# Design review: an antibody Fv against a bacterial ester cyclase

An aspartate in a loop of the target, paired with two antibody arginines, marked the site where the starting Fv sat. The target was an ester cyclase from a Chloroflexota bacterium, possibly one domain of a larger protein. All structures and binding outcomes here came from a prediction model, not from measurement.

Target: MSAEENAALVRRYFAECVARLGGPDRDRALALADELLTDDFVMFYNNDTDEEAGHGRTHHKAFLVTHARNFPDDHWTVEALVAEGDTVACRWRIQSKHARTGSSIDVRAADFFRVRDGRLAELRRFLDFKGLDQQKVRPRT

Starting design: VH: DVQLKQSGSSLVQPSQSLSVTCTVSGFSMERSNFHWVRQSPGKGLEWLGVIESGGTPDYNAAFISRLSITKDNSKSQVFFKMNSLQARDTAIYYCARSRSRFSVDEPMSYWGQGTSVTVSS VL: DIQVTQTPSSLSASLGGKVTITCKTSQDIGPYLAWYQHKPGKGPRLLIHYTSVLRPGIPSRFSGSGSGRDYSFSISNLEPEDIATYYCLQYDDDLTFGGGTKLEIK

Backbone model:
């Protein structure tokens, strides 16, 4: 597929799958995840080893549902996106509040997707966990 | 290899405090949550609390008034302190590591060898 | 706080047999259920996380399943080394162990 088609695939993943899991379109968003992701889809954070990675489309769908439950009112923005060959890289920002703890987060991450056979096969996410984990701290009350 | 090594067994008088040090090797302190869990005679496992990777402790409500969990990242050490021990606090105390994630952290996957604590009269 | 009810509290089974242990939670915890094995004199051992994912090195005769508020753990082809106490752990919000199941093999 062309770089433009791969970029469009990633934009659909964020806009039509990820962004819709917290609302009335949840079932359609989960069905779309089956179309956009390979069965063996894998997600890595930072220096995760293969054993530490999140393996499988089913695992990833559960991760996304949990994120939407915990952060139902995201302000989520793709700030930059570039594509070359089967690789799509993007930088995004999320501003949100944890539904149960009340912690506010404002974080950025860099995502590197690999496309295979017209589907997303791999996501490597680079995120500052020190910064995120400090923001996840429950406010003193 | 990942290891959590706990300070040795303690004999504690009633009303005294317990301190246990867990020394960590083989992984980053900055993405690690360190939990304390005990196993009392005749009872199951009981989660006591955690020091999260970001530096905030979180305690089981039943223990919050007498429990302090802290860490020193530069020494790769986690410190457990529990005050006002009574006979019911006789147990094996474990430190354990879970890996932090974006939303829901992973369960405890590495455990210390345990510290046997006896509260005598 | 999320309550976890684990049943049964004890089991006795034959070598080569199969046992099943159940955990029920007071609320939907999604896939965030783990299973631990605990033997006297040792620290607990993580067997299964994410409801059904075996930790590396754990034999495939251990299995887990469930969703929402109802979770099951099974051991097939029981072996002598399976004598232990087994615990579920919910780790969706805070952490709560089940009450444990003592397994004896006759």
């Amino acid at each position: 597929m062309s770089a433009e088609e791969n970029a469009a695939l990633v934009r659909r993943y964020f806009a039509e799958c990820v962004a819709r899991l917290g609302g009335p379109d949840r079932d359609r968003a989960l069905a779309l995840a089956d179309e956009l992701l390979t069965d063996d889809f894998v997600m890595f954070y930072n220096n995760d080893t293969d054993e530490e990675a999140g393996h499988g489309r089913t695992h990833h769908k559960a991760f996304l549902v949990t994120h939407a439950r915990n952060f139902p009112d995201d302000h989520w923005t793709v700030e930059a996106l570039v594509a070359e060959g089967d690789t799509v890289a993007c930088r995004w920002r999320i501003q949100s509040k944890h539904a149960r703890t009340g912690s506010s987060i404002d974080v950025r991450a860099a995502d590197f997707f690999r496309v295979r056979d017209g589907r997303l096969a791999e996501l490597r996410r680079f995120l500052d966990f020190k910064g995120l984990d400090q923001q996840k701290v429950r406010p003193r009350t | 290899d990942v290891q959590l090594k706990q300070s040795g067994s303690s004999l504690v008088q009633p009303s005294q405090s317990l301190s246990v040090t867990c020394t960590v090797s083989g992984f980053s302190m900055e993405r690690s949550n360190f939990h304390w869990v005990r196993q009392s005679p005749g009872k199951g496992l009981e989660w006591l609390g955690v020091i999260e990777s970001g530096g905030t402790p979180d305690y089981n409500a039943a223990f919050i008034s007498r429990l302090s969990i802290t860490k020193d990242n530069s020494k790769s050490q986690v410190f457990f302190k529990m005050n006002s021990l009574q006979a019911r606090d006789t147990a094996i105390y474990y430190c354990a590591r879970s890996r932090s994630r974006f939303s829901v952290d992973e369960p405890m996957s590495y455990w210390g060898q345990g510290t046997s604590v006896t509260v005598s009269s | 706080d999320i309550q976890v009810t684990q049943t049964p509290s004890s089991l006795s089974a034959s070598l080569g047999g199969k046992v099943t242990i159940t955990c029920k939670t007071s609320q939907d915890i999604g896939p965030y259920l783990a299973w631990y094995q605990h033997k006297p004199g040792k620290g607990p051992r993580l067997l299964i996380h994410y409801t059904s994912v075996l930790r590396p090195g754990i034999p495939s005769r251990f299995s887990g399943s469930g969703s929402g508020r109802d979770y099951s753990f099974s051991i097939s082809n029981l072996e002598p080394e399976d004598i232990a106490t087994y615990y579920c752990l919910q780790y969706d919000d805070d952490l709560t162990f089940g009450g444990g199941t003592k397994l004896e093999i006759k």

Antibody residues are labelled HC (heavy chain) or LC (light chain) and numbered sequentially along each chain. Unlabelled residues are the target's.

At the start, HC Arg31 and HC Arg99 formed salt bridges with that aspartate, Asp48. HC Phe102, in CDR-H3, lay against His67, Phe71, Ile105, Leu127 and Leu132. LC Asp92 and LC Asp93 paired with Arg69 and Arg100, respectively.

## LC tyrosine 50 to lysine and aspartate 93 to glycine

This mutant was dropped, with far worse predicted binding. The model could not place it reliably, so its contacts were unknown. LC Tyr50 had rested on His59, and glycine had no side chain to replace the salt bridge from LC Asp93 to Arg100.

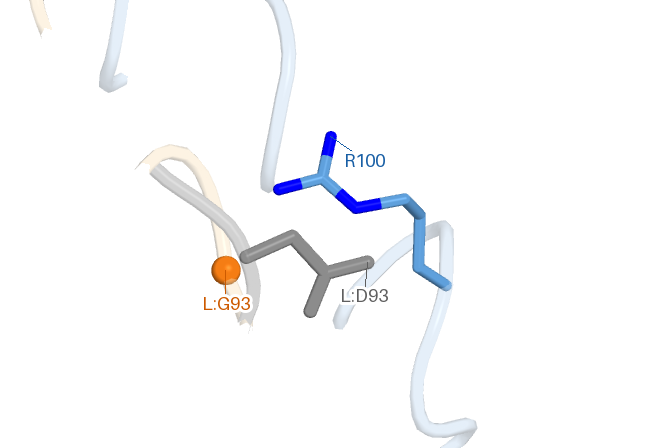
LC aspartate 93 to glycine beside Arg100, overlaid on the earlier pose, with the old side chain gray, the new residue orange and the target blue. Throughout, dashed lines are the polar contacts of just the one model drawn; a bond that most other predictions lack is treated as absent in the text.

## HC arginine 31 to phenylalanine, glycine 54 to serine and phenylalanine 102 to asparagine; LC aspartate 93 to phenylalanine

The computed verdict was strongly destabilizing for binding, with no dependable pose. The changes removed charged partners of Asp48 and Arg100 and put a small amide in place of the ring that had met Leu127 and Leu132. Any of these could have been responsible.

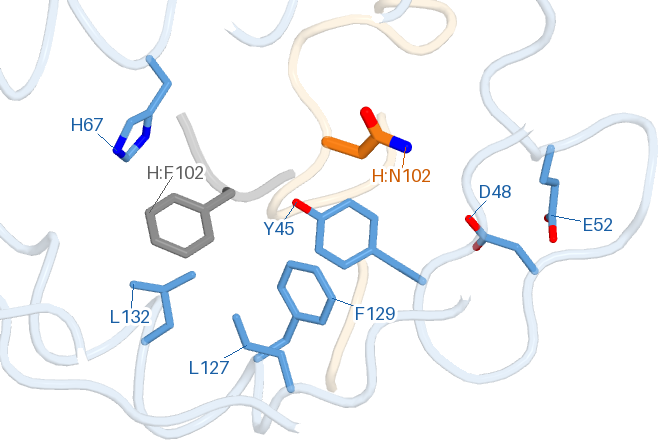
HC phenylalanine 102 to asparagine, overlaid on the earlier pose, with His67, Leu127 and Leu132.

## HC glutamate 30 to leucine, arginine 99 to lysine and phenylalanine 102 to serine; LC aspartate 92 to tyrosine

Per the model, these changes probably impaired recognition severely, and the pose was uncertain. Lysine preserved the charge facing Asp48 and Glu52, but serine could hardly cover the same nonpolar surface as HC Phe102, and tyrosine offered Arg69 no countercharge.

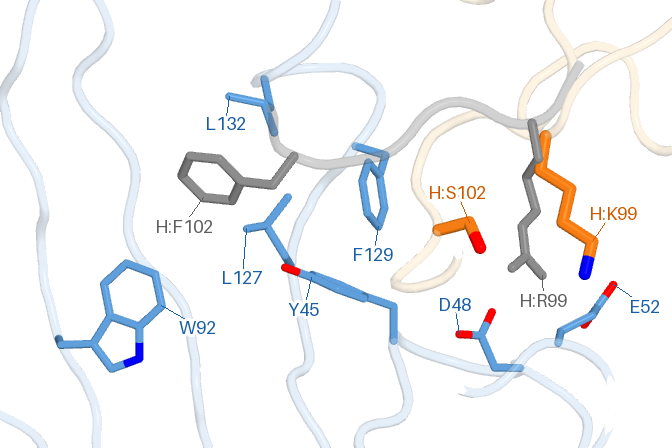
HC phenylalanine 102 to serine and arginine 99 to lysine, overlaid on the earlier pose, with Asp48, Glu52 and Leu127.

## HC glycine 54 to aspartate, aspartate 58 to tyrosine and arginine 101 to asparagine; LC valine 53 to isoleucine

This mutant was a keeper, predicted to bind better, and became the best design so far. The pose shifted. LC Ile53 reached Thr58 and His59, where the shorter valine had made no lasting contact, and HC Asp54 settled against Asp133. HC Asn101 gave up a backbone hydrogen bond to Lys136, while HC Phe102 gained Tyr45. Added packing may have helped, though no single change could be credited.

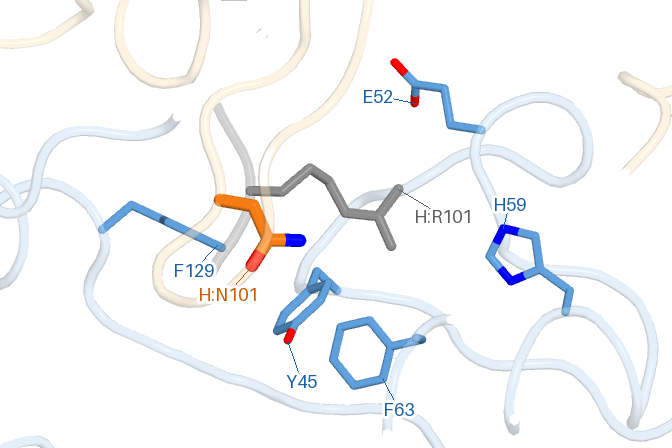
HC arginine 101 to asparagine, with Tyr45, Phe63 and Phe129.

## HC arginine 99 to proline, serine 103 to glycine and aspartate 105 to serine; LC aspartate 92 to tyrosine

The prediction was a large loss of binding, without a credible pose. HC Arg99 had paired with Asp48, LC Asp92 with Arg69 and Arg100, and HC Ser103 had hydrogen-bonded to His67. Besides removing charge, proline may have distorted CDR-H3.

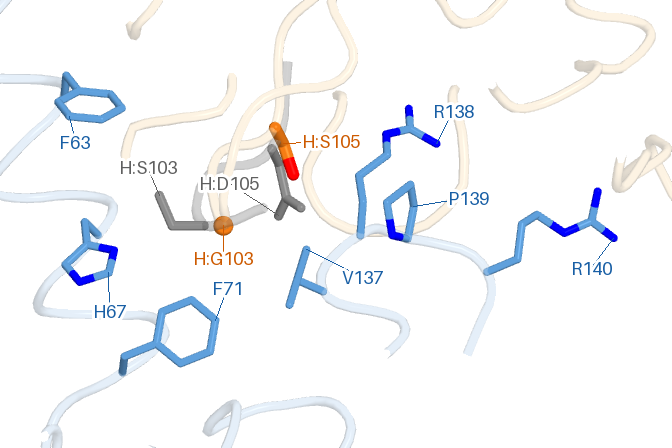
HC serine 103 to glycine and aspartate 105 to serine, with His67, Phe71 and Arg138.

## HC arginine 97 to isoleucine, phenylalanine 102 to tyrosine and serine 103 to isoleucine; LC tyrosine 50 to arginine

According to the model, recognition probably suffered badly, and no trustworthy pose emerged. Tyrosine added a hydroxyl where HC Phe102 had met Ile105, Leu127 and Leu132. Isoleucine added bulk where HC Ser103 had fitted against His67 and Phe71, so crowding was one possible cause.

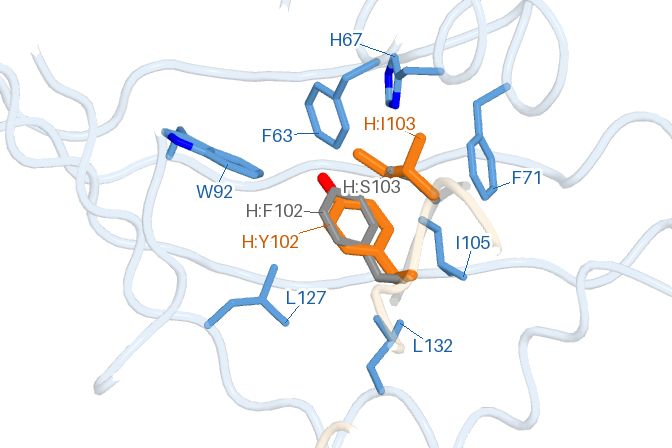
HC phenylalanine 102 to tyrosine and serine 103 to isoleucine, with His67, Phe71 and Leu127.

## HC tyrosine 58 to aspartate, serine 103 to aspartate and aspartate 105 to glutamate; LC isoleucine 29 to asparagine

This mutant was set aside for worse predicted binding. HC Glu105 gained a salt bridge with Arg100, but the pose moved, separating HC Phe102 from Tyr45 and LC Ile53 from Thr58. HC Asp103 kept the hydrogen bond to His67 but placed a carboxylate against Phe63 and Phe71, where shedding water may have been costly.

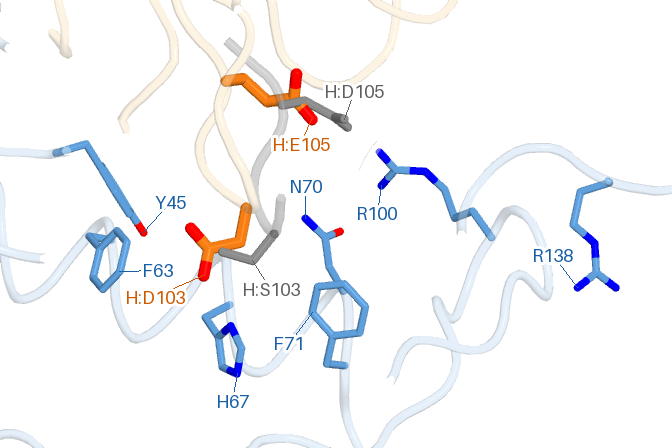
HC serine 103 to aspartate and aspartate 105 to glutamate, with Phe63, His67, Phe71 and Arg100.

## HC serine 98 to asparagine; LC tyrosine 32 to glutamine

The computed verdict was stabilizing for binding, and both changes were carried forward. LC Gln32 kept the tyrosine's contact with Thr66 but lost those with Arg69 and Asn70. LC Asp28 now paired with Arg69, and HC Phe102 reached Val107, although LC Asp92 lost its salt bridge to Arg100. The slimmer glutamine may have let neighbours settle, and HC Asn98, which made no stable contact, may have acted through loop shape.

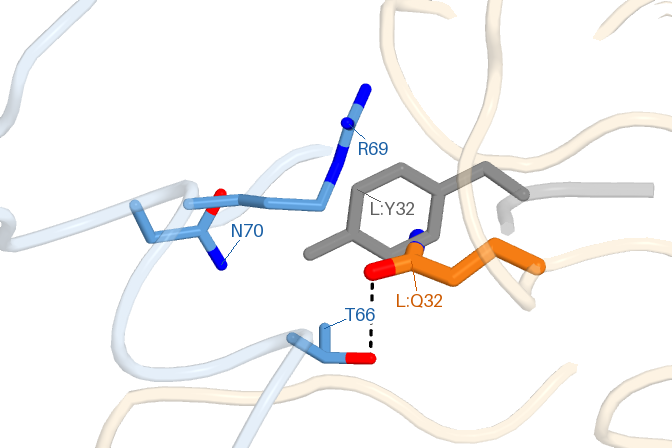
LC tyrosine 32 to glutamine, with Thr66, Arg69 and Asn70.

## HC phenylalanine 102 to glutamine and glutamate 106 to tyrosine

Per the model, this pair probably impaired recognition. HC Gln102 kept Leu132, touched Val137 and hydrogen-bonded to Asp133, but lost Tyr45, His67, Ile105, Val107 and Leu127. HC Tyr106 only grazed Phe63. A new hydrogen bond seemed a poor exchange for a well-packed ring.

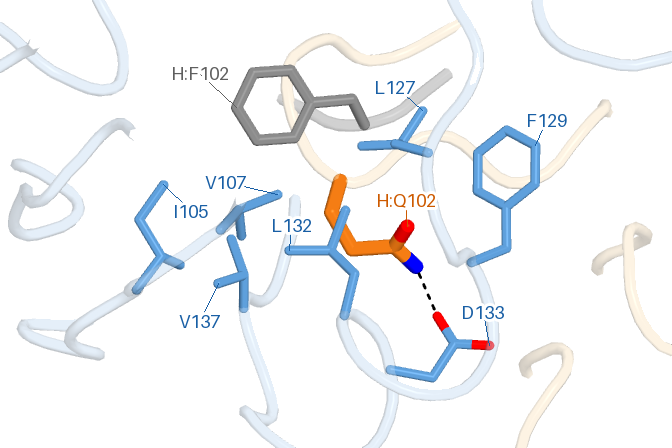
HC phenylalanine 102 to glutamine, with Leu127, Leu132, Asp133 and Val137.

## HC arginine 99 to threonine; LC aspartate 28 to lysine, tyrosine 50 to arginine and aspartate 93 to asparagine

This mutant was discarded, with far worse predicted binding and no settled pose. The changes removed partners of Asp48, Arg69, Arg100 and Arg140, along with a ring that had covered His59, Ala62 and Phe63. LC Lys28 may also have repelled Arg69.

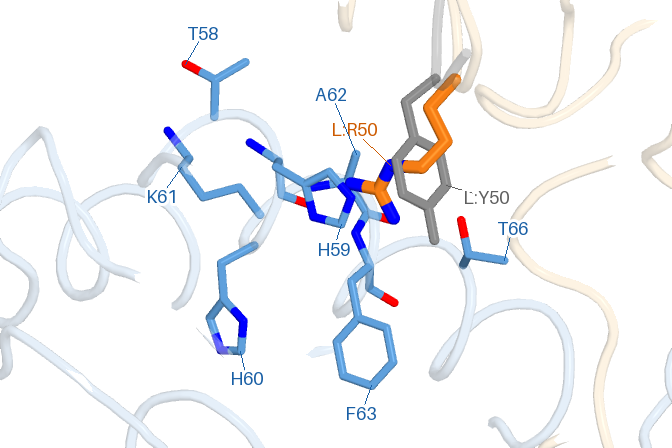
LC tyrosine 50 to arginine, overlaid on the earlier pose, with His59, Ala62 and Phe63.

## HC serine 100 to asparagine and phenylalanine 102 to methionine; LC glutamine 32 to tyrosine and aspartate 92 to tyrosine

The modelled effect on binding was strongly destabilizing. In a shifted pose, HC Met102 packed only against Ile94 and Leu132, suggesting that a flexible nonpolar chain could not replace the ring. LC Tyr92 touched Arg69 but could not form the old salt bridge. A hydrogen bond from LC Tyr32 to Thr66 did not compensate.

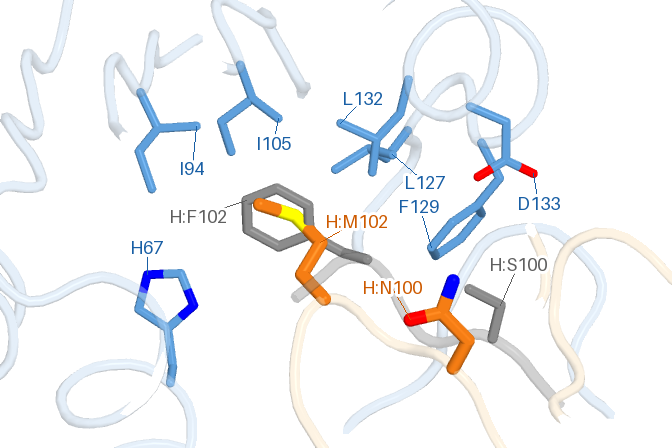
HC phenylalanine 102 to methionine and serine 100 to asparagine, with Ile94, Phe129 and Leu132.

## HC threonine 56 to leucine and serine 103 to glycine; LC proline 31 to isoleucine and serine 52 to lysine

The model indicated that these changes probably enhanced recognition, making this the best design so far. HC Gly103 gave up serine's contacts with His67 and Phe71 but kept the backbone hydrogen bond to Asn70. HC Phe102 traded Ile105 for Trp76 and Trp92, and LC Asp92 regained its salt bridge to Arg100. LC Ile31 stayed on Ala62, while HC Leu56 and LC Lys52 made no lasting contact. Glycine may have let the ring sit deeper, though it had also appeared in an earlier losing combination.

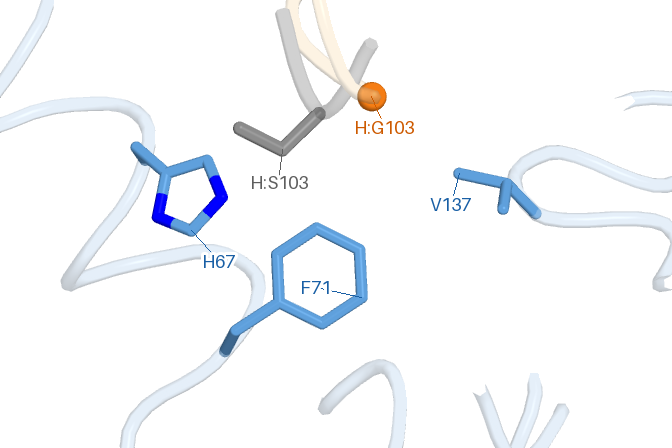
HC serine 103 to glycine, with His67, Phe71 and Val137.

## HC phenylalanine 27 to proline, arginine 31 to lysine and arginine 99 to glycine; LC aspartate 92 to glutamate

This mutant was rejected, with far worse predicted binding and an unresolved pose. Both arginines facing Asp48 were replaced, and glycine left no side chain for Glu52. LC Glu92 kept its charge but lengthened the side chain serving Arg69 and Arg100.

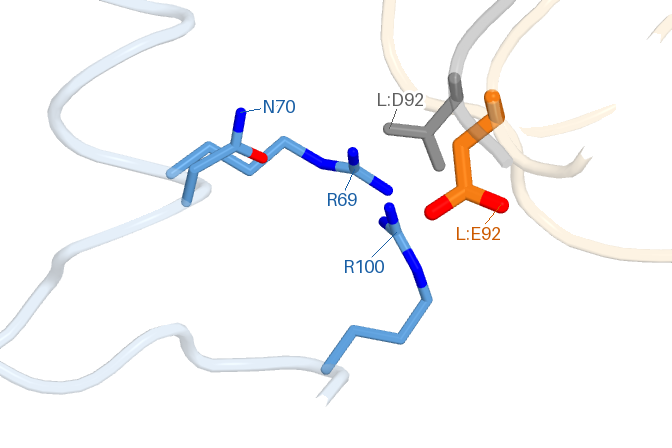
LC aspartate 92 to glutamate, overlaid on the earlier pose, with Arg69, Asn70 and Arg100.

## HC arginine 99 to lysine, asparagine 101 to tyrosine and phenylalanine 102 to methionine; LC glutamine 32 to tyrosine

The computed verdict was destabilizing for binding. HC Lys99 reproduced the arginine's contacts, and HC Tyr101 added Phe63 to Tyr45. HC Met102, however, held only Leu127 and Leu132, losing the aromatic contacts. That loss seemed the likeliest cause, though HC Glu52 and HC Tyr58 also let go of Arg140.

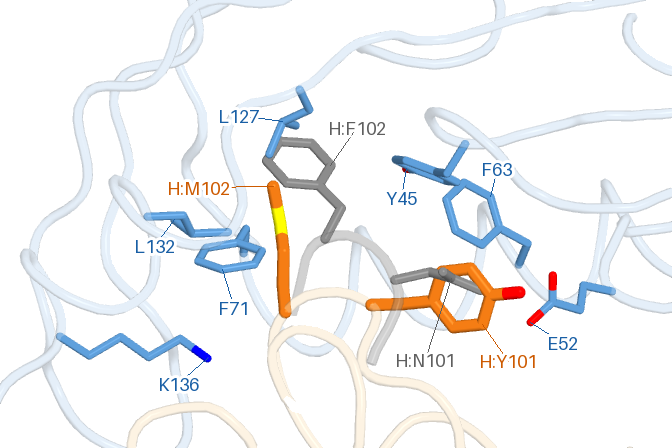
HC phenylalanine 102 to methionine and asparagine 101 to tyrosine, with Tyr45, Phe63, Leu127 and Leu132.

## HC serine 100 to asparagine and asparagine 101 to tyrosine; LC glutamine 32 to tyrosine and aspartate 93 to serine

Per the model, these changes probably weakened recognition. LC Ser93 lost the salt bridge to Arg100, although HC Asp105 gained bridges to Arg69 and Arg100. Both tyrosines added contacts, but HC Phe102 exchanged Trp76 for Ile105, and the same contacts with Arg140 were lost again. The added bulk may have unsettled the fit.

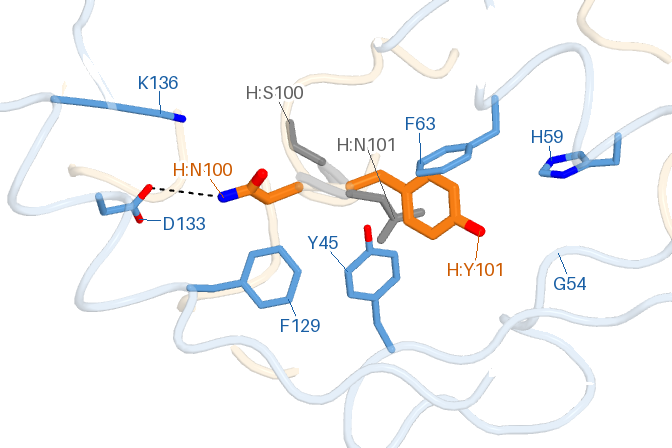
HC asparagine 101 to tyrosine and serine 100 to asparagine, with Tyr45, Phe63, Phe129 and Asp133.

## The overall best design

The best design came from the mutant that introduced HC Leu56, HC Gly103, LC Ile31 and LC Lys52. It also carried HC Asp54, HC Tyr58, HC Asn98, HC Asn101, LC Gln32 and LC Ile53. It was predicted to bind far better than the start, with a confidently modelled interface.

Final design: VH: DVQLKQSGSSLVQPSQSLSVTCTVSGFSMERSNFHWVRQSPGKGLEWLGVIESDGLPYYNAAFISRLSITKDNSKSQVFFKMNSLQARDTAIYYCARNRSNFGVDEPMSYWGQGTSVTVSS VL: DIQVTQTPSSLSASLGGKVTITCKTSQDIGIQLAWYQHKPGKGPRLLIHYTKILRPGIPSRFSGSGSGRDYSFSISNLEPEDIATYYCLQYDDDLTFGGGTKLEIK

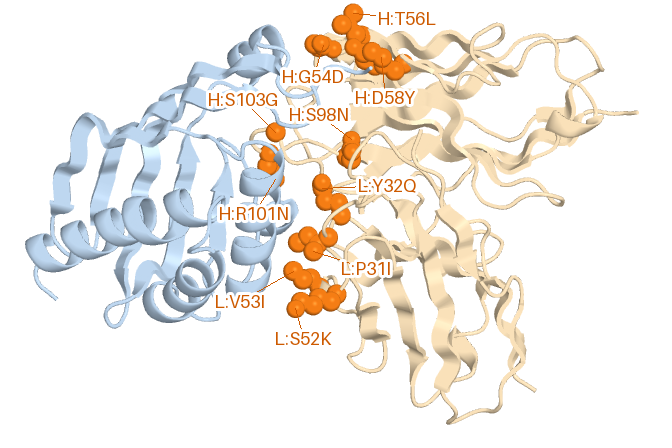
The final complex, with the target pale blue, the antibody pale orange and side chains that differ from the start as orange spheres.

## What the target wanted

The predictions favored phenylalanine at HC 102, filling a pocket lined by Tyr45, Phe63, His67, Trp76, Trp92, Ile94, Val107, Leu127 and Leu132. Every mutant replacing it fared worse, although none changed it alone. The best design flanked it with compact HC Asn101 and HC Gly103.

Around the pocket, the predictions favored complementary charges: arginines at HC 31 and 99 for Asp48, aspartates at LC 28, 92 and 93 for Arg69 and Arg100, and acidic HC Glu52, HC Asp105 and LC Asp94 for Arg138 and Arg140. The helical surface from Thr58 to Thr66 suited uncharged packing from LC Ile31, LC Gln32, LC Tyr50 and LC Ile53.

The changes to avoid, judged from predictions on combined mutants, were removing those salt bridges, putting a positive charge at LC 50, restoring tyrosine at LC 32, and adding bulk or charge beside HC Phe102.